# Designing a minibinder against ribosomal protein bL9

The target was large ribosomal subunit protein bL9 from Candidatus Uhrbacteria bacterium.

Target sequence: MKVVFLQTVKKVAQKGVVKEVADGYARNFLIPHGLAKPATAEALQELKAEAERRKREAEEDLARVERIADSLDGYELEITVKISPAGTFYGGLAVKRISEELKKRGFSIAPEQISFKTDGPIKEPGAYEAVINFDHGLEAEIKIMVEGKEETL

Starting binder: SERDVLVAKIMFERYLNDPGMPLKELRKVARNLRRAIRKVKKELERTQEKVESGEIPADPVAREHREKIYKELQKMLEIVEKEIAKVEAAEAQ

Structure prediction before any mutation:
């Protein structure tokens, strides 16, 4: 008989699977123990509704991440940093600082999401590129415009 | 996990329903598929290590289910990568 599994049964089926099983197995074990129920039209419709709900949630999650990535793609971030007498930054400009500057502009981006296209931290004024990584393999590229300002003596 | 597989399928369906999908969007679909494939592969490997160490018992039905998903995602990626290569070749001319 066809049954819908209400729980994962090891070596037999995952929760939510519709499977043909031996009648005695279903009647004497699966159904009495609440592990499965008969695959009635109502049971199959409930599975379909649950699958559609999970798909909708995945679509909403994807759309949310896409909107964030699209809003950042091509964004130009301007930063002013203090420079040493040698014309380099004290300690370099790391992804944590980029995260903080993006937060000031209304973008909640963790440092772990940010990768400079150059090796290591930014150490001098210039134009730089970074990639922001999102869930689902989505990305945004931003341009970072760094100005140096001398420290007030 | 299940959401990552669902998102990969959603993005592949967008490809199937968009005959003029731009190269940038095709590359997004491929990156997403590669990520989903890597996650499923890592889960298969981790589970197998636990079975071999005796931490959990073998479950051939659960493993077959995950392997089927892995193969489906690989097939989807192959299709999208062939389309990317075709479009890249056309744009280089």
């Amino acid at each position: 008989m066809k049954v819908v599994f209400l729980q994962t049964v090891k070596k037999v089926a995952q929760k939510g699977v519709v499977k043909e099983v031996a009648d005695g197995y279903a009647r004497n074990f699966l159904i009495p123990h609440g592990l499965a129920k008969p695959a009635t039209a109502e049971a199959l419709q409930e599975l379909k509704a649950e699958a559609e709900r999970r798909k909708r949630e995945a679509e909403e999650d994807l759309a949310r991440v896409e909107r964030i990535a699209d809003s950042l793609d091509g964004y130009e971030l301007e930063i002013t940093v203090k420079i040493s007498p040698a014309g380099t930054f004290y300690g370099g400009l790391a992804v944590k600082r980029i995260s903080e500057e993006l937060k000031k502009r209304g973008f909640s981006i963790a440092p772990e999401q940010i990768s400079f296209k150059t090796d290591g931290p930014i150490k001098e004024p210039g134009a730089y590129e970074a990639v922001i990584n999102f869930d689902h393999g989505l990305e945004a590229e931003i341009k970072i415009m760094v100005e140096g300002k001398e420290e007030t003596l | 996990s299940e959401r990552d597989v669902l998102v990969a399928k959603i993005m592949f369906e967008r490809y199937l329903n968009d005959p003029g999908m731009p190269l940038k969007e095709l590359r997004k679909v491929a990156r997403n598929l590669r990520r989903a494939i890597r996650k499923v592969k890592k889960e298969l490997e981790r589970t197998q290590e636990k079975v071999e160490s005796g931490e959990i018992p073998a479950d051939p039905v659960a493993r077959e289910h995950r392997e089927k998903i892995y193969k489906e995602l690989q097939k989807m990626l192959e299709i999208v990568e062939k389309e990317i290569a075709k479009v890249e070749a056309a744009e280089a001319q």

All structures and effects described here were computed, and none was measured at the bench.

## Helix 1 and the surrounding contacts

The first design put L6->I, I10->L, R14->Q and A62->P into the starting binder, which served as the template, and ranked far worse. No reliable binding mode emerged. In the template, L6 and I10 of helix 1 lay along a target helix, sharing target A58, while R14 formed a salt bridge with target E66. Reshaping that surface, removing the charge or putting proline into helix 3 could each have hurt.

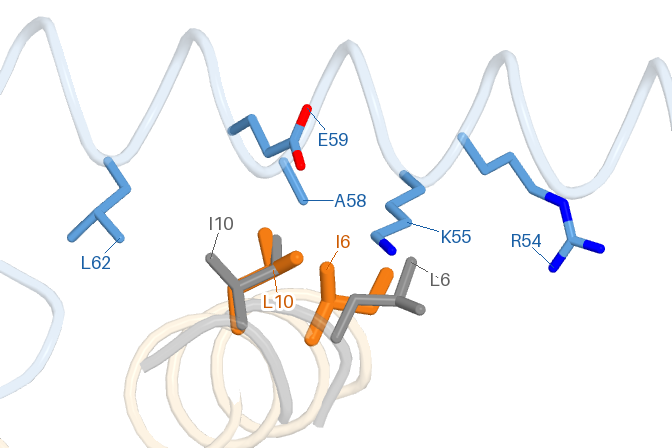
I10->L and L6->I overlaid on the template's pose near target R54, K55, A58, E59 and L62, with old side chains gray, new ones orange and target residues blue. These views use one predicted model apiece and draw its polar contacts as dashes; the text follows the consensus of the predictions, so the two can differ.

L6->K, V7->Q, M11->F and P60->Q were together predicted to destabilize the complex severely, and this binder could not be placed with confidence either. Binder V7 had touched target A58, L62 and H136, and M11 had leaned on target L62. Polar side chains at 6 and 7 plausibly suited this largely nonpolar patch poorly, though the other swaps may have contributed.

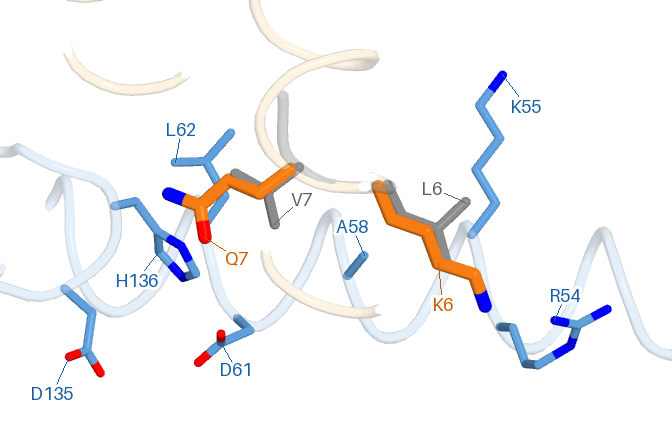
L6->K and V7->Q overlaid on the template's pose, with target R54, A58, L62 and H136 among the residues drawn.

A design with R3->K, D4->E, R14->Y and A62->M ranked worse. Binder position 3 traded its salt bridge to target E57 for one to D61. Binder E4 gained a hydrogen bond to target H136, and M62 settled against target A13 and Q14. Binder Y14, however, only grazed target E59 and L62, so the lost charge pair with target E66 was one possible cost.

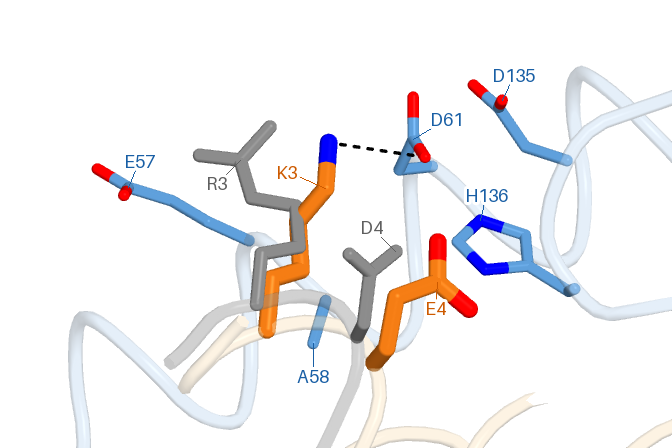
R3->K and D4->E beside target E57, A58, D61, D135 and H136.

## Helix 2, the binder loop and their neighbors

Combining L6->F, N32->Q, D59->A and V61->I gave a much worse rank and no dependable pose. In the template, N32 hydrogen-bonded to the backbone of target H136, D59 to the backbone of target K11, and V61 rested against target K11 and V12. With these sites and helix 1 disturbed at once, no single swap could be blamed.

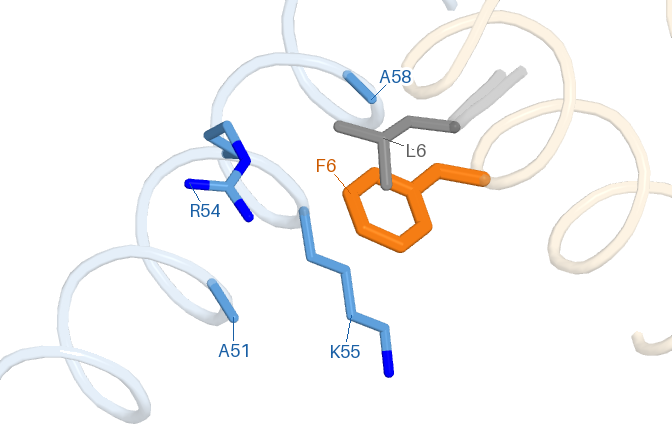
L6->F next to target A51, R54, K55 and A58.

Next came E2->D, E13->Q, R31->P and R35->M, for which strong destabilization was predicted. The binding mode was left uncertain. Binder E2, E13 and R35 had formed salt bridges with target R54, K55 and D135, respectively, and R31 had bonded to the backbone of target G137. The swaps shortened or neutralized those side chains, and proline may also have distorted helix 2.

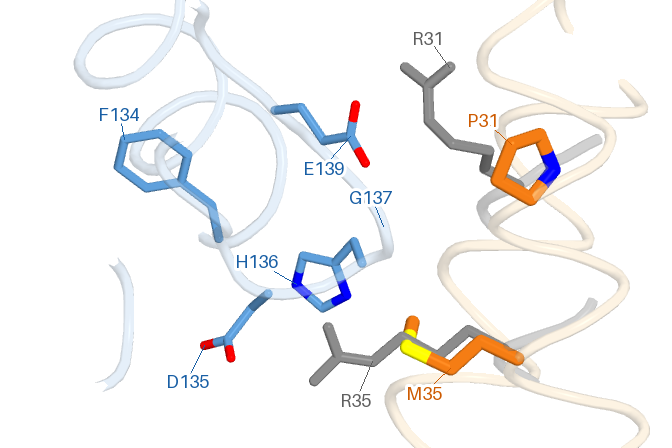
R35->M and R31->P overlaid on the template's pose near target D135, H136, G137 and E139.

With R3->F, I10->V, R35->P and D59->W, the binder ranked worse. Binder F3 still lay against target E57, A58 and D61 but could not form a salt bridge, and the smaller V10 no longer reached target A58. Neither P35 nor W59 held a lasting contact with the target. Any of these losses might have explained the drop.

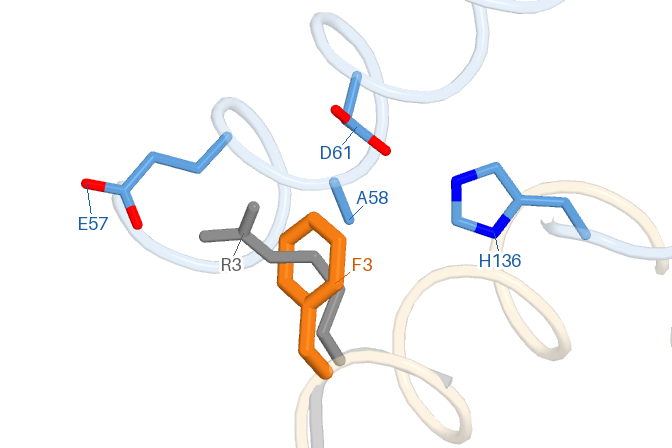
R3->F with target E57, A58, D61 and H136.

R35->H on its own was predicted to stabilize the complex. The arginine had touched target D135 and H136, forming a salt bridge with the former. Histidine instead hydrogen-bonded to the H136 backbone and nestled against H136 and G137. Elsewhere, binder K28 gained a salt bridge to target E66, while N32 lost its close packing with H136. A compact ring apparently suited this spot better than a long, flexible cation. This design became the template.

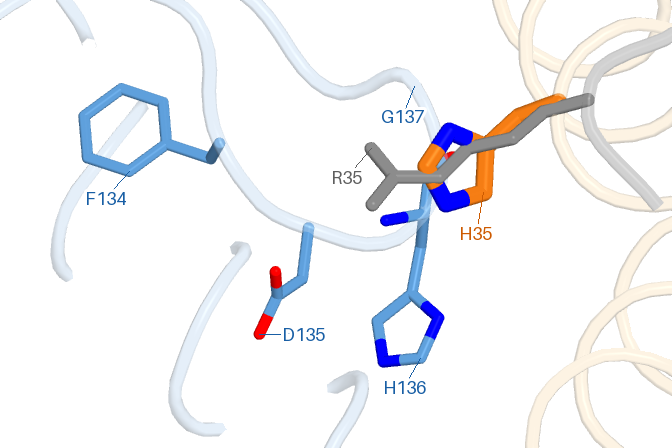
R35->H beside target F134, D135, H136 and G137.

Adding N32->S and L44->I ranked better again, and both swaps were carried forward. Binder S32 kept asparagine's hydrogen bond to the target H136 backbone with a smaller side chain, while position 44 stayed off the interface. Binder D59 gained contact with target K11, and V7 lost contact with target A58. These shifts did not clearly explain the gain or show which swap produced it.

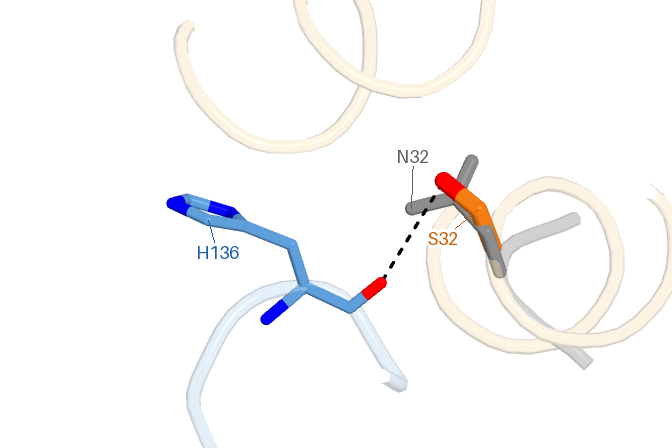
N32->S next to target H136.

## The target's acidic residues and H136

The set L6->M, R14->E, K24->Q and P60->D was predicted to be strongly destabilizing, and it yielded no trustworthy pose. Template R14 and K24 had paired with target E66 and D73. The swaps reversed one charge, removed the other and added an acid at position 60, so a poorer electrostatic match was a reasonable suspicion.

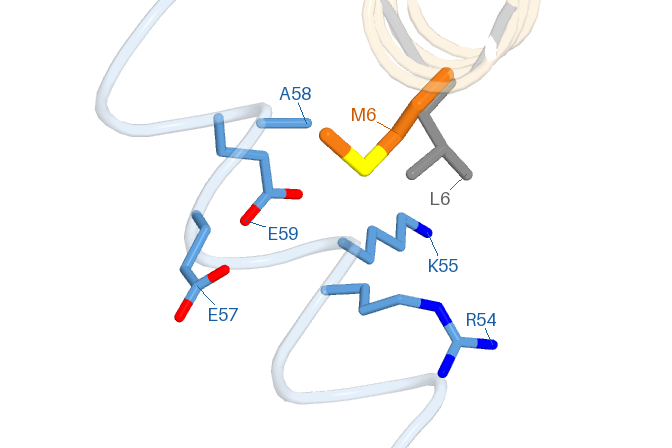
L6->M overlaid on the template's pose along target R54, K55, E57, A58 and E59.

V7->I, H35->R, A58->P and E78->K in the binder ranked far below the template. Binder I7 added contact with target A58, P58 still only brushed target K11, and position 78 stayed clear of the target. The restored R35 touched target H136 but not G137. Binder R31 gained a bond to the G137 backbone, but D4 lost its bond to H136 and K28 its salt bridge to target E66. The result fitted a preference for histidine at 35, although the other swaps may have added to the fall.

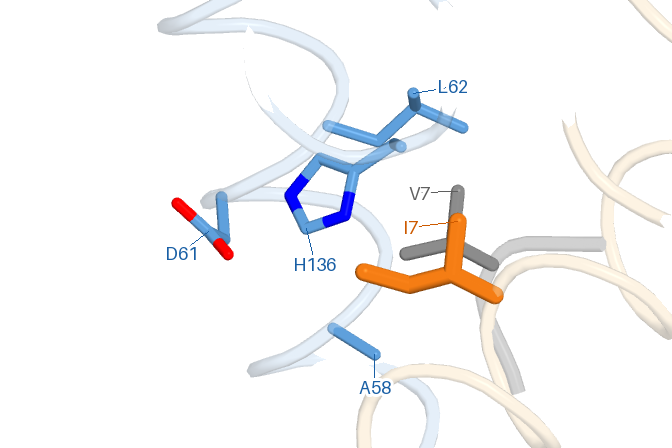
V7->I among target A58, D61, L62 and H136.

## Position 6 and the outer surface

Tried alone, L6->M ranked about level with the template. Methionine kept leucine's contacts with target R54 and A58 and also reached K55, without any evident benefit. That made it an unlikely culprit in the earlier design that also carried R14->E. The template kept its leucine.

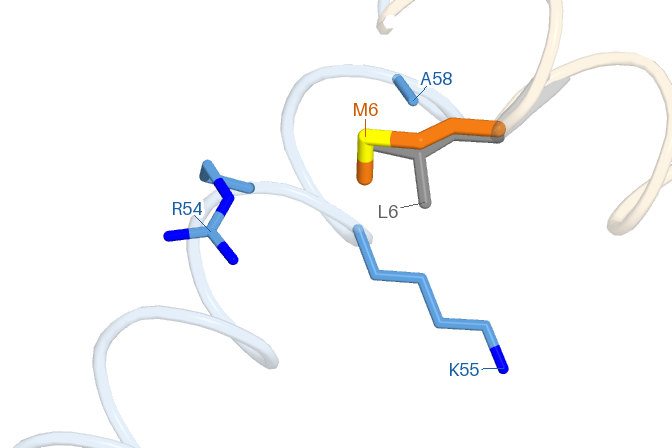
L6->M against target R54, K55 and A58.

E83->K left the predicted stability essentially unchanged. This helix 3 position made no sustained contact with the target as either glutamate or lysine, which probably explained why a charge reversal mattered so little.

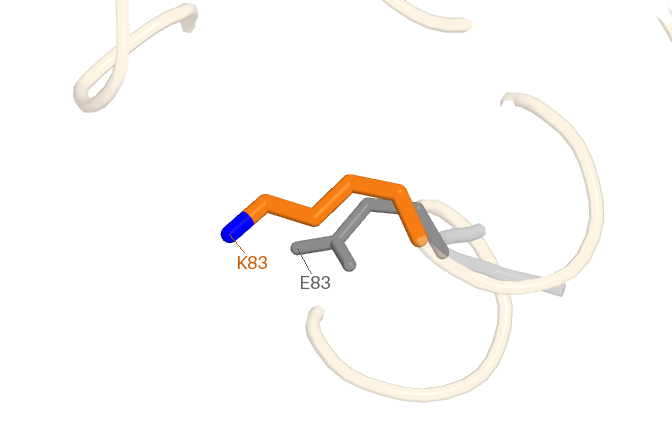
E83->K, with no target residue near enough to be drawn.

The rank hardly moved with V51->A either. Binder position 51, in helix 2, was off the interface before and after, so trimming it removed nothing the target touched. Neither this swap nor E83->K was kept.

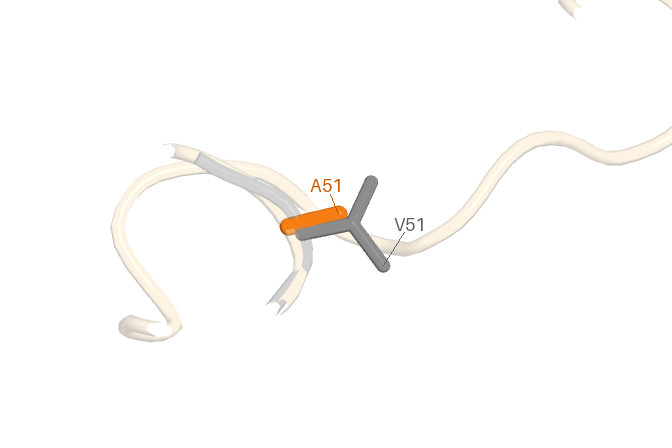
V51->A, with no target residue within drawing range.

## Helix 1 between the target helix and H136

R3->Y with V7->A ranked roughly the same as the template and was not adopted. Binder R3, which by then formed a salt bridge with target D61, gave way to a tyrosine that hydrogen-bonded to target E57 and lay against E57, A58 and D61. Binder A7 still touched target L62 and H136. Binder D4 gained a bond to the H136 backbone but came close to the like-charged target D135. Gains and losses may have canceled.

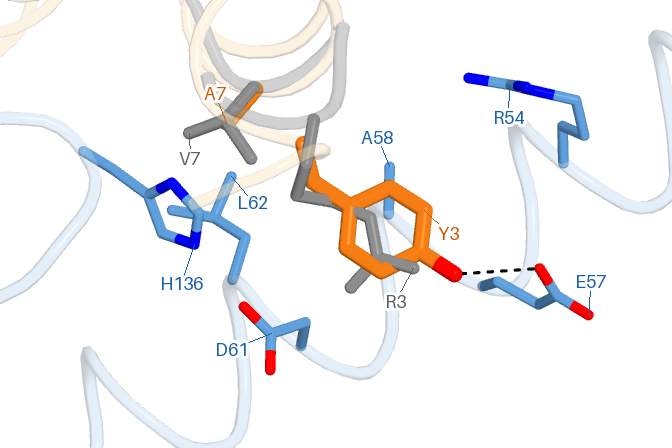
R3->Y and V7->A near target E57, A58, D61, L62 and H136.

For R3->P, L6->F, R14->E and K28->R, the prediction was heavy destabilization, with no credible pose. Binder R14 and K28 had both paired with target E66, so glutamate at 14 would have put an acid opposite an acid. Proline also removed the side chain that paired with target D61, and phenylalanine may have crowded the target helix. Their separate effects were unknown.

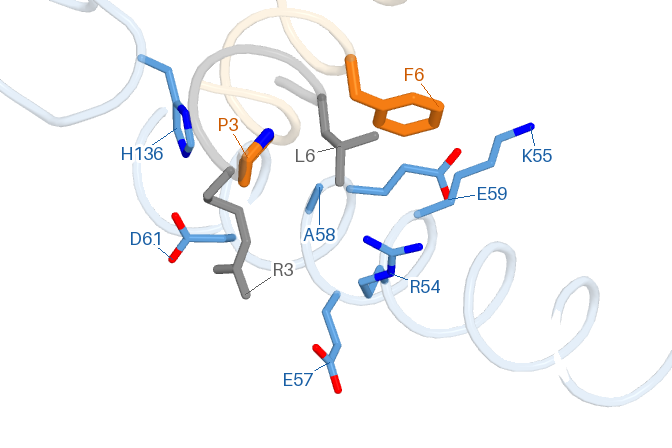
L6->F and R3->P along target R54, K55, E57, A58, D61 and H136.

The pair D4->E and R14->L ranked worse. Binder D4 had hydrogen-bonded to target H136, and the longer E4 added a backbone bond and packing there, but it also approached the acidic target D135. Binder L14 lost the salt bridge to target E66 and found nothing in its place. Repulsion at 4, the missing charge at 14, or both probably outweighed the new contacts.

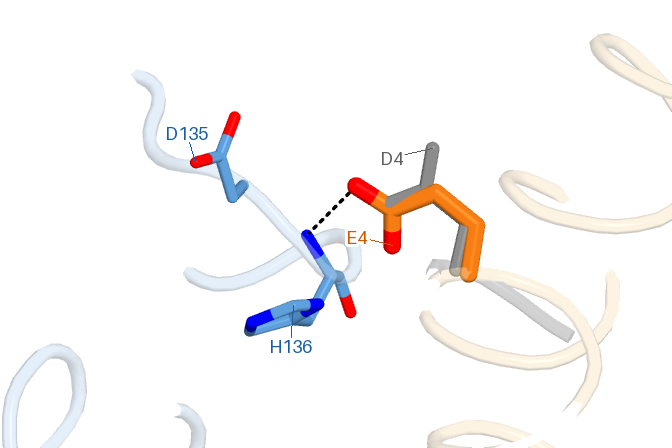
D4->E beside target D135 and H136.

## The periphery and the target's K11 loop

K39->L made no appreciable difference to the rank. Although binder position 39 sat about a helical turn beyond H35, neither side chain engaged the target steadily, and the template kept its lysine.

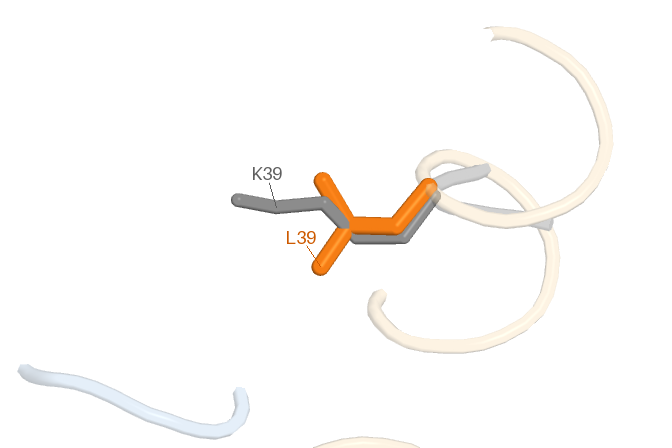
K39->L, with no target residue close enough to show.

L6->M, M11->L, P57->E and Q74->E together were predicted to stabilize the complex, and they entered the template. Binder M6 again reached target K55, L11 retained the contact with target L62, and position 74 stayed off the interface. Where P57 had made no lasting contact, binder E57 lay against target K11 and formed a salt bridge with it. Binder E25 moved near the like-charged target E66, a possible cost. Since L6->M alone had been neutral, the new salt bridge was an attractive explanation, but P57->E was never tested separately.

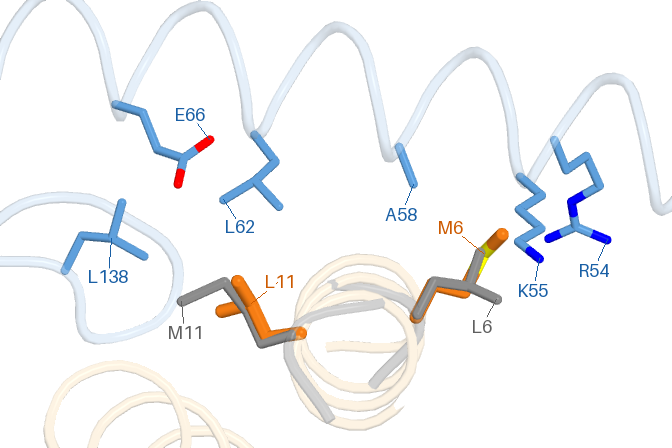
L6->M and M11->L with target R54, K55, A58, L62, E66 and L138.

## What the predictions favor against bL9

That last design was the best overall, ranking far better than the start with a confidently predicted interface. It carried L6->M, M11->L, N32->S, R35->H, L44->I, P57->E and Q74->E.

Final binder: SERDVMVAKILFERYLNDPGMPLKELRKVARSLRHAIRKVKKEIERTQEKVESGEIEADPVAREHREKIYKELEKMLEIVEKEIAKVEAAEAQ

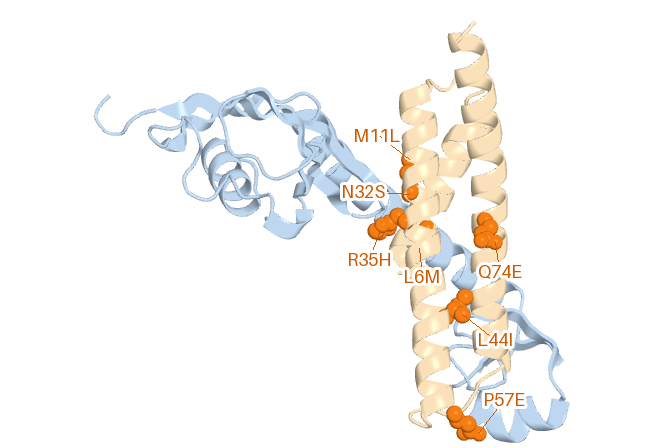
The whole final complex, with the target pale blue, the binder pale orange and side chains that differ from the start shown as orange spheres.

The predictions favored aliphatic side chains at binder positions 6, 7, 10 and 11, covering the target helix around A58 and L62. Leucine and methionine served equally well at 6. Complementary charges surrounded that strip: binder E2 and E13 faced target R54 and K55, while binder R3, R14, K28 and K24 met target D61, E66 (shared by R14 and K28) and D73. Every design that replaced R14 ranked worse, though always with other swaps present.

Around target H136 and G137, compact polar residues were favored. Histidine at binder position 35 was the only improvement isolated to one swap, and it was joined by serine at 32 and aspartate at 4, with R31 pairing with target E139. At the target's K10 to Q14 loop, the best design offered acids at 57 and 59, backed by V61 and H65.

The predictions argued against stripping the positive charges that face the target's acids and, on evidence from combined swaps only, against helix prolines, lysine or phenylalanine at 6, and a longer acid near target D135. Single swaps away from the interface, at binder positions 39, 51 and 83, offered no predicted gain.